# A minibinder against an HPt domain from Lunatimonas

The surface covered by this 65-residue minibinder was a largely helical face of an HPt domain-containing protein from Lunatimonas, with a nonpolar centre and charged margins. Every structure and binding outcome described here was predicted by computation, and none was measured.

Target sequence: MESIGRHIDYDKVEEMVEGDEEFRTQLFQAIQVAIRELQDTYAKGIMLKDMDMIRQARHKIKPTLFLFGLETLNRTLSDGKRLMSAGGMDQDFSDHLRSFMGVINELQEELEKFV

Starting binder: QKKKSSSKTSDVEDLLESLDDFIDLVAPPILKDSDSDKAEKKAEYIEDKIAKKAEKRIEKFLNQQ

Modelled complex:
Amino acid sequence: MESIGRHIDYDKVEEMVEGDEEFRTQLFQAIQVAIRELQDTYAKGIMLKDMDMIRQARHKIKPTLFLFGLETLNRTLSDGKRLMSAGGMDQDFSDHLRSFMGVINELQEELEKFV
Amino acid sequence: QKKKSSSKTSDVEDLLESLDDFIDLVAPPILKDSDSDKAEKKAEYIEDKIAKKAEKRIEKFLNQQ
Repeated sequence: MESIGRHIDYDKVEEMVEGDEEFRTQLFQAIQVAIRELQDTYAKGIMLKDMDMIRQARHKIKPTLFLFGLETLNRTLSDGKRLMSAGGMDQDFSDHLRSFMGVINELQEELEKFV
Repeated sequence: QKKKSSSKTSDVEDLLESLDDFIDLVAPPILKDSDSDKAEKKAEYIEDKIAKKAEKRIEKFLNQQ
């Protein structure tokens, strides 16, 4: 069962920054930027039916997903990848986009506490 | 020399291709190009720390202890 309202594995954050407060702040700021860029590029890619844009957005967020254990976002993006691989871009992505934006909004709210 | 034909290896290669971009978000070019020696050394420390921690986490992922 996923933790509601918790998207970041903070043990992974602390193990990396080892108590360095400036590093921690810069790290959370970087995650925030990466998430904003994903939000813009991925949603635009779906609306424009641009698979290169979507693929780039997924590719660029991979370090953030892996290093900080963003499991819900990773699962959401994987679900989108399966939908697109199976049915192409002419499908209705409204439910997927709604789920994606919900996860992004929750993650952005979580990050604001630390910047 | 780790030749695995699994999707794990492909995922790690994708991750490594993007890792430098993420490091640049944490230690942006402004900090790296700063006239302040302190800011430049902090950016180098951050880059080195992220790279080393990422390498260790990737090794664990591939080895699945």

Below, a letter with a number, such as F23, always denotes a target residue, while binder residues are given by position. The binder's first helix lay across L27, A30, H59 and P63. Its second covered M16, F23 and F66 and reached the acidic E15, E18 and D20. Each mutant was made from, and compared with, the incumbent: the best design so far, initially the starting binder.

1. F to L at position 22, with R to N at position 57, ranked far worse. The phenylalanine had nestled among L27, A30, I31, P63, L67 and F68, and the arginine had paired with E15. Both replacements were smaller and perhaps fell short of these partners, but the mutant could not be placed reliably.

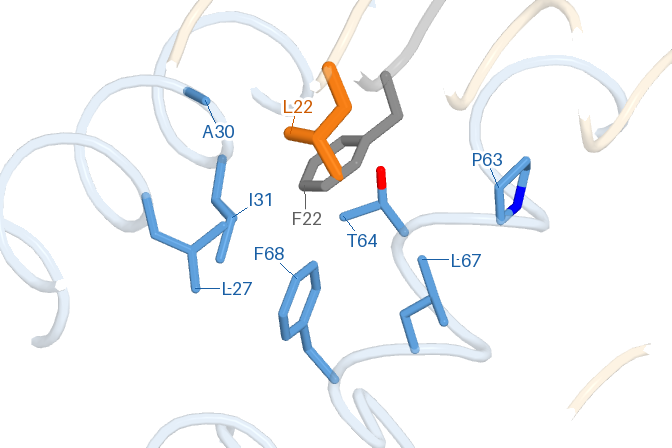
F to L at position 22 near L27, I31, P63 and F68, with the old side chain gray, the new one orange and target residues blue. These views use one predicted model apiece and draw its polar contacts as dashes; the text counts only contacts that most of the models share.

2. With L to V at position 25 and K to L at position 49, predicted binding was greatly reduced. The original leucine had rested against A30, V33 and A34, while the lysine had formed a salt bridge with E18 that no neutral side chain could keep. No dependable complex emerged.

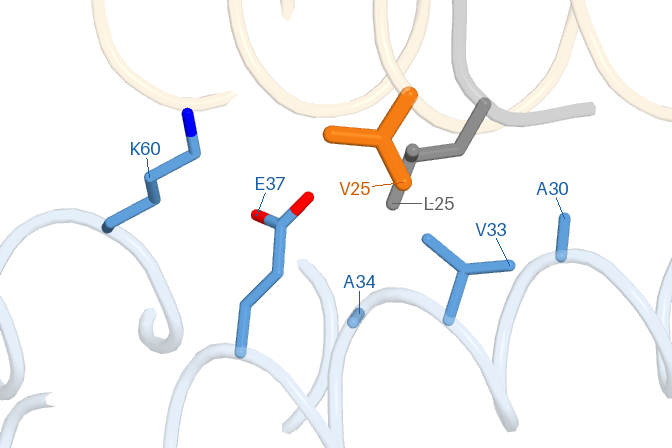
L to V at position 25, beside A30, V33 and A34.

3. The mutant carrying F to Y at position 22 and R to H at position 57 ranked much lower, and its placement was uncertain. Tyrosine may have brought a hydroxyl into nonpolar surroundings, and histidine probably lacked the reach for arginine's hydrogen bonds to the K12 and L67 backbone.

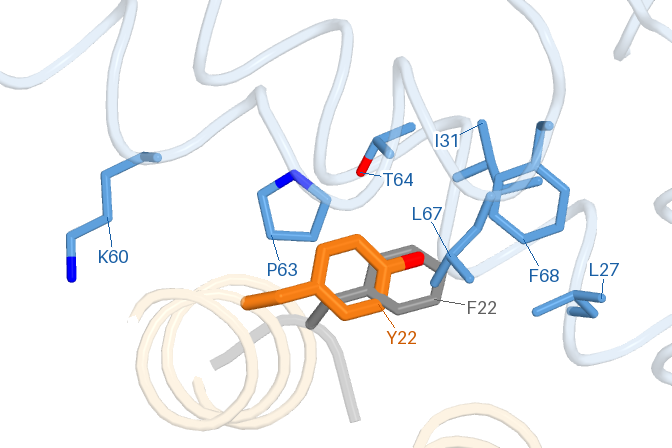
F to Y at position 22, among L27, I31, P63 and F68.

4. After V to M at position 26 and Y to N at position 45, the modelled interface deteriorated sharply. Valine had fitted against F23, Q26, L27 and A30, whereas tyrosine had only grazed D20 and F23. Crowding by methionine was plausible, though there was no trustworthy structure to confirm it.

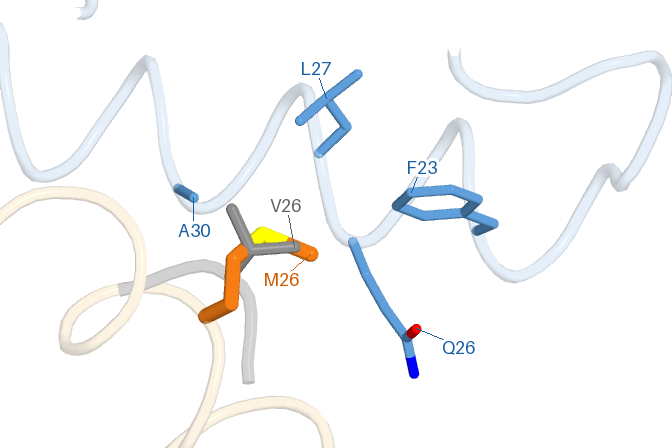
V to M at position 26, with F23, Q26, L27 and A30.

5. E to D at position 17 and L to I at position 25 together ranked far worse. Aspartate kept the contact with H59, but the neighbouring serine at position 18 lost a hydrogen bond to that histidine. Isoleucine retained A30 and V33 and lost A34. Even these conservative mutations apparently disturbed the fit of the first helix.

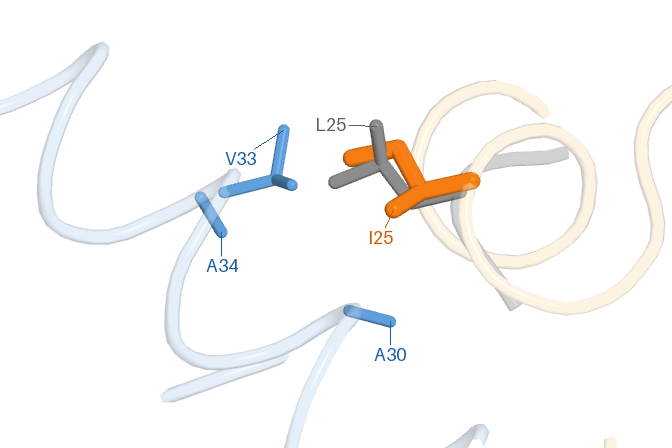
L to I at position 25, beside A30, V33 and A34.

6. V to A at position 26, combined with R to L at position 57, strongly reduced predicted binding and left the binder's location unresolved. Alanine offered less surface to the patch around F23 and L27, and leucine could reproduce neither arginine's salt bridge nor its hydrogen bonds. Either loss might have mattered.

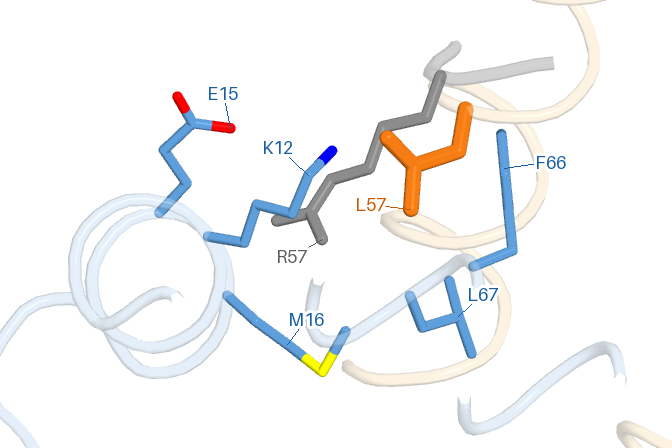
R to L at position 57, near K12, E15, F66 and L67.

7. Pairing F to L at position 22 with I to E at position 46 gave a much lower rank and no credible arrangement. The ring contacting L27 and F68 was gone, and a carboxylate replaced the nonpolar contact with F23, where shedding water would probably have been costly.

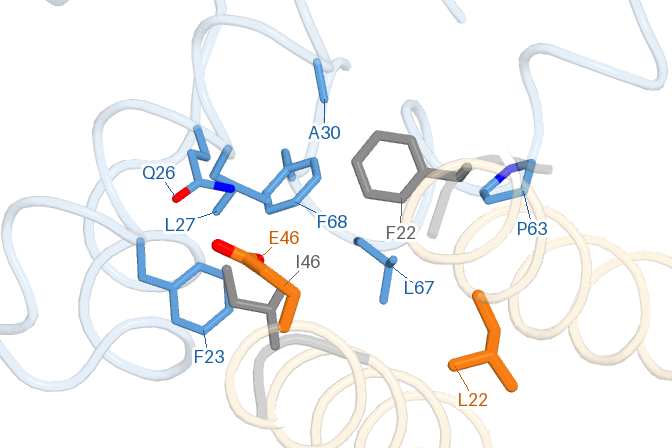
F to L at position 22 and I to E at position 46, overlaid on the incumbent's pose near F23, L27 and F68.

8. With L to F at position 19 and I to N at position 50, the modelled interface deteriorated severely. Leucine had only brushed P63 and L67, while isoleucine had covered M16 and F23. Added bulk at the former site or polarity at the latter could explain why no convincing complex was found.

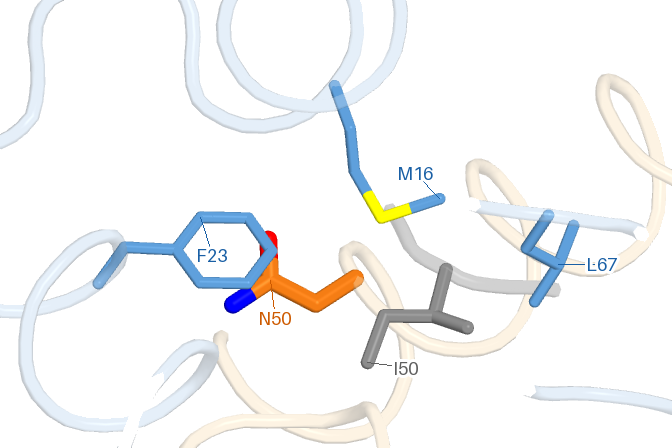
I to N at position 50, overlaid on the incumbent's pose near M16, F23 and L67.

9. L to M at position 25 plus I to D at position 50 ranked far lower. Without a reliable placement, methionine's fit against A30, V33 and A34 could not be judged. Aspartate, like asparagine before it, seemed a poor partner for the nonpolar M16 and F23.

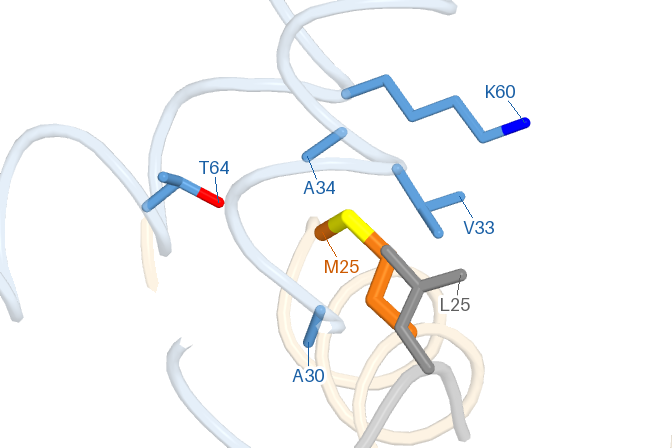
L to M at position 25, with A30, V33, A34 and K60.

10. For D to N at position 11 and L to F at position 25, predicted binding was much reduced, and the binding geometry was uncertain. Aspartate had made only glancing contact with K62. A rigid ring may have fitted poorly where leucine met A30, V33 and A34, although the lost charge could also have counted.

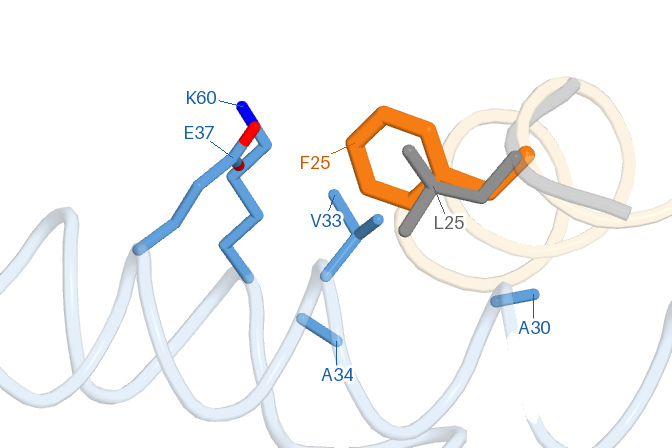
L to F at position 25, near A30, V33, A34 and E37.

11. D to G at position 11 and K to E at position 42 produced a mutant that ranked far worse and had no well-defined position on the target. Lysine had paired with D20 and touched E22, so glutamate was probably repelled. Glycine may also have loosened the first helix.

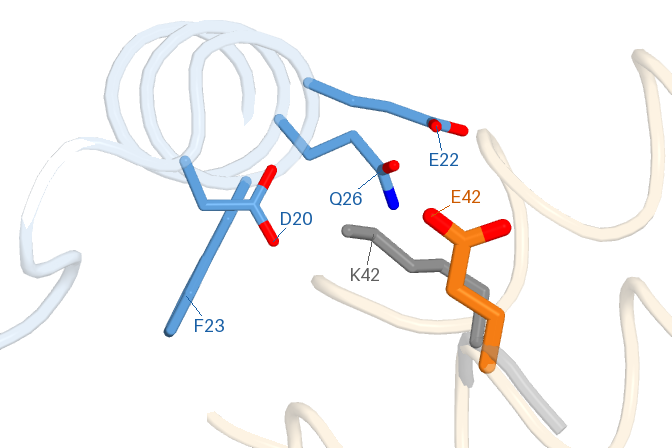
K to E at position 42, overlaid on the incumbent's pose near D20 and E22.

12. Following V to Y at position 26 and R to F at position 57, the modelled interface deteriorated drastically, leaving no new contacts that could be trusted. Tyrosine was perhaps too large for valine's place against L27 and A30, and phenylalanine could not replace arginine's polar bonds to K12, E15 and L67.

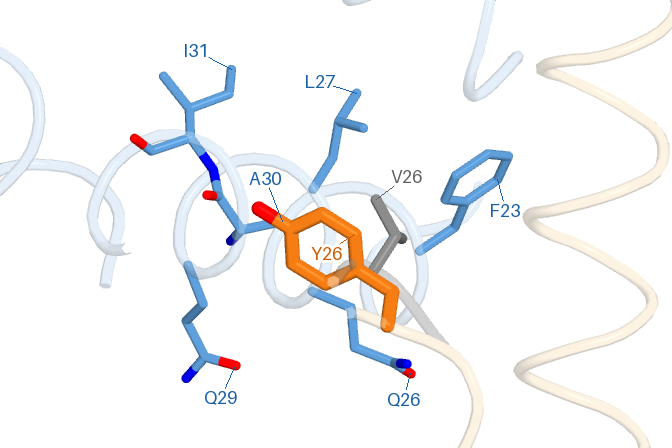
V to Y at position 26, overlaid on the incumbent's pose near F23, Q26, L27 and A30.

13. K to L at position 49, together with A to K at position 54, ranked much worse. The mutations removed a salt-bridge partner of E18 and put a long, charged side chain where alanine had skimmed L67. The prediction was too uncertain to show how either was accommodated.

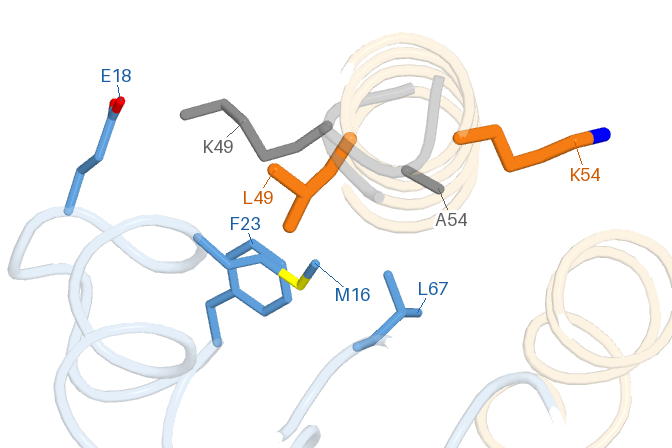
K to L at position 49 and A to K at position 54, overlaid on the incumbent's pose near M16, E18, F23 and L67.

14. With L to M at position 25 and I to Y at position 46, predicted binding was reduced. Methionine kept A30, V33 and A34, and tyrosine kept F23. Elsewhere, position 15 gained K62, position 42 switched its salt bridge from D20 to E22, and position 26 lost its packing against Q26 and A30. The cost may therefore have been indirect.

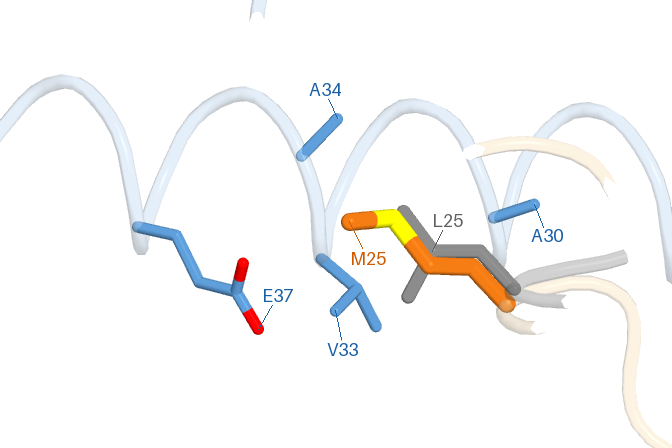
L to M at position 25, beside A30, V33, A34 and E37.

15. The combination of L to Q at position 15 and E to W at position 17 ranked far lower and could not be positioned with confidence. Polar glutamine was presumably less suited than leucine to P63 and F66, while tryptophan added considerable bulk where glutamate had met H59.

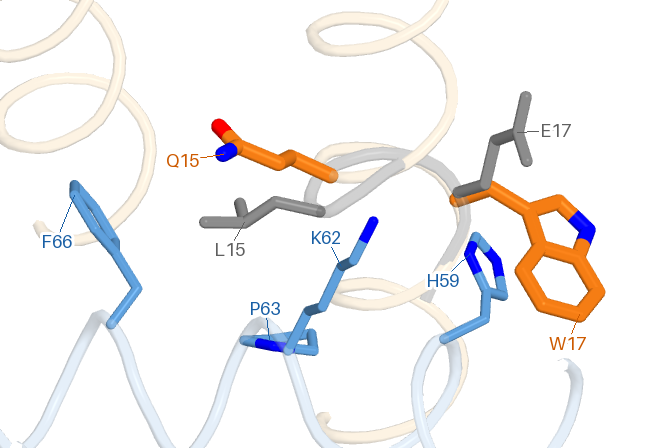
L to Q at position 15 and E to W at position 17, with H59, K62, P63 and F66.

16. L to F at position 15 and D to K at position 21 sharply reduced predicted binding, and no reliable complex was obtained. Phenylalanine might have crowded P63 and F66. Aspartate had lain at the fringe of K60, so reversing its charge might have introduced repulsion.

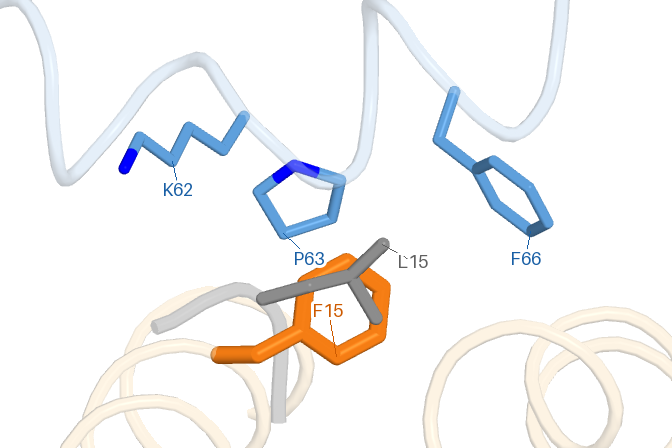
L to F at position 15, near K62, P63 and F66.

17. With L to V at position 15 and K to R at position 42, the modelled interface improved. Valine preserved contact with P63 and F66 and added K62. Arginine kept the salt bridge to D20 and added another to E22, plausibly because its broad guanidinium group could span both carboxylates. Neither mutation was tested alone, and both passed into the new incumbent.

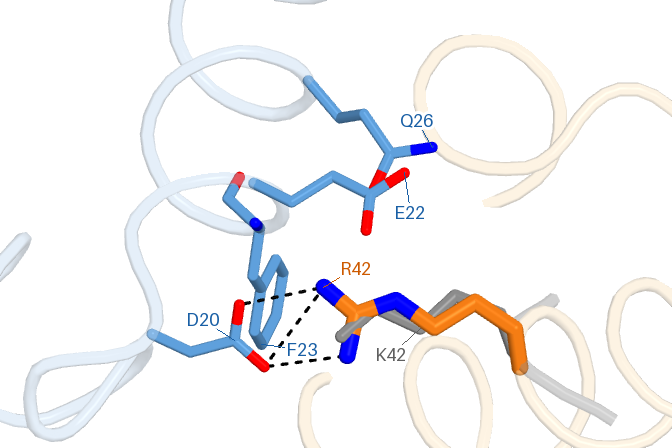
K to R at position 42, with D20, E22, F23 and Q26.

18. L to K at position 25 and P to Q at position 29 ranked higher than that incumbent, and both were kept. Lysine lay along A30, V33 and A34, as leucine had, and also formed a salt bridge with E37. Glutamine touched the target's Q26 and Q29, whereas proline had made no persistent contact. Position 30 gained Q26 and position 53 gained E15. In exchange, position 22 lost L67, position 26 lost packing against Q26 and L27, and the aspartate at position 21 came near the like-charged E37. The gains apparently prevailed, though neither mutation could be credited separately.

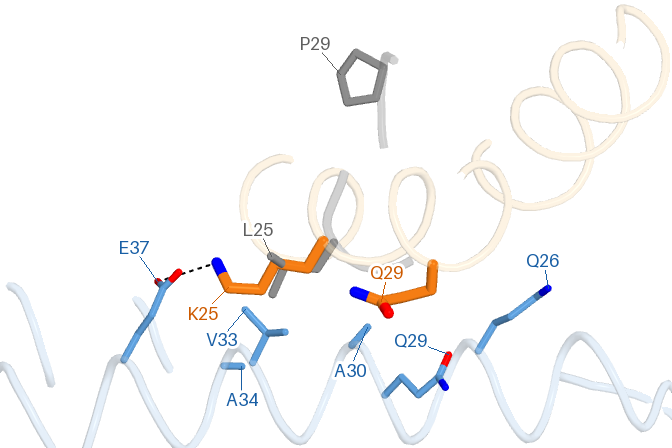
L to K at position 25 and P to Q at position 29, with the target's Q26, Q29, V33 and E37.

The best design overall carried valine at position 15, lysine at 25, glutamine at 29 and arginine at 42. It ranked far better than the start, and its interface was predicted with confidence.

Final binder: QKKKSSSKTSDVEDVLESLDDFIDKVAPQILKDSDSDKAEKRAEYIEDKIAKKAEKRIEKFLNQQ

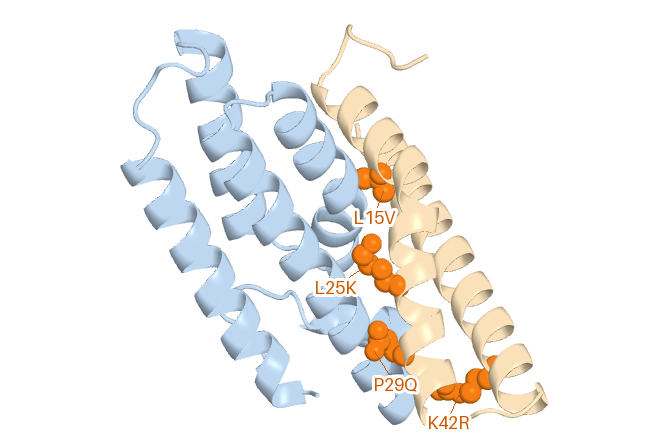
The whole final complex, with the target pale blue, the binder pale orange and side chains that differ from the start as orange spheres.

The predictions favored a nonpolar centre: phenylalanine at position 22 against L27, A30, I31, P63 and F68, compact valines at positions 15 and 26, and isoleucines at 46 and 50 over F23. Isoleucine at 58 and phenylalanine at 61 covered F66. Nearby, aspartate at 14, glutamate at 17 and serine at 18 hydrogen-bonded to H59.

Along the acidic margins, they favored long, positive side chains: position 25 for E37, 42 for D20 and E22, 49 and 53 for E18, and 53 and 57 for E15. Glutamine at 29 extended the covered surface.

Because mutations came in pairs, the features to avoid remained inferences. The lower-ranked mutants pointed against replacing the phenylalanine at 22 or the arginine at 57, resizing position 26, putting aromatic rings at 15 or 25, and using beta-branched residues at 25. They also argued against polar groups at 15, 46 or 50, and against removing positive charge at 42 or 49.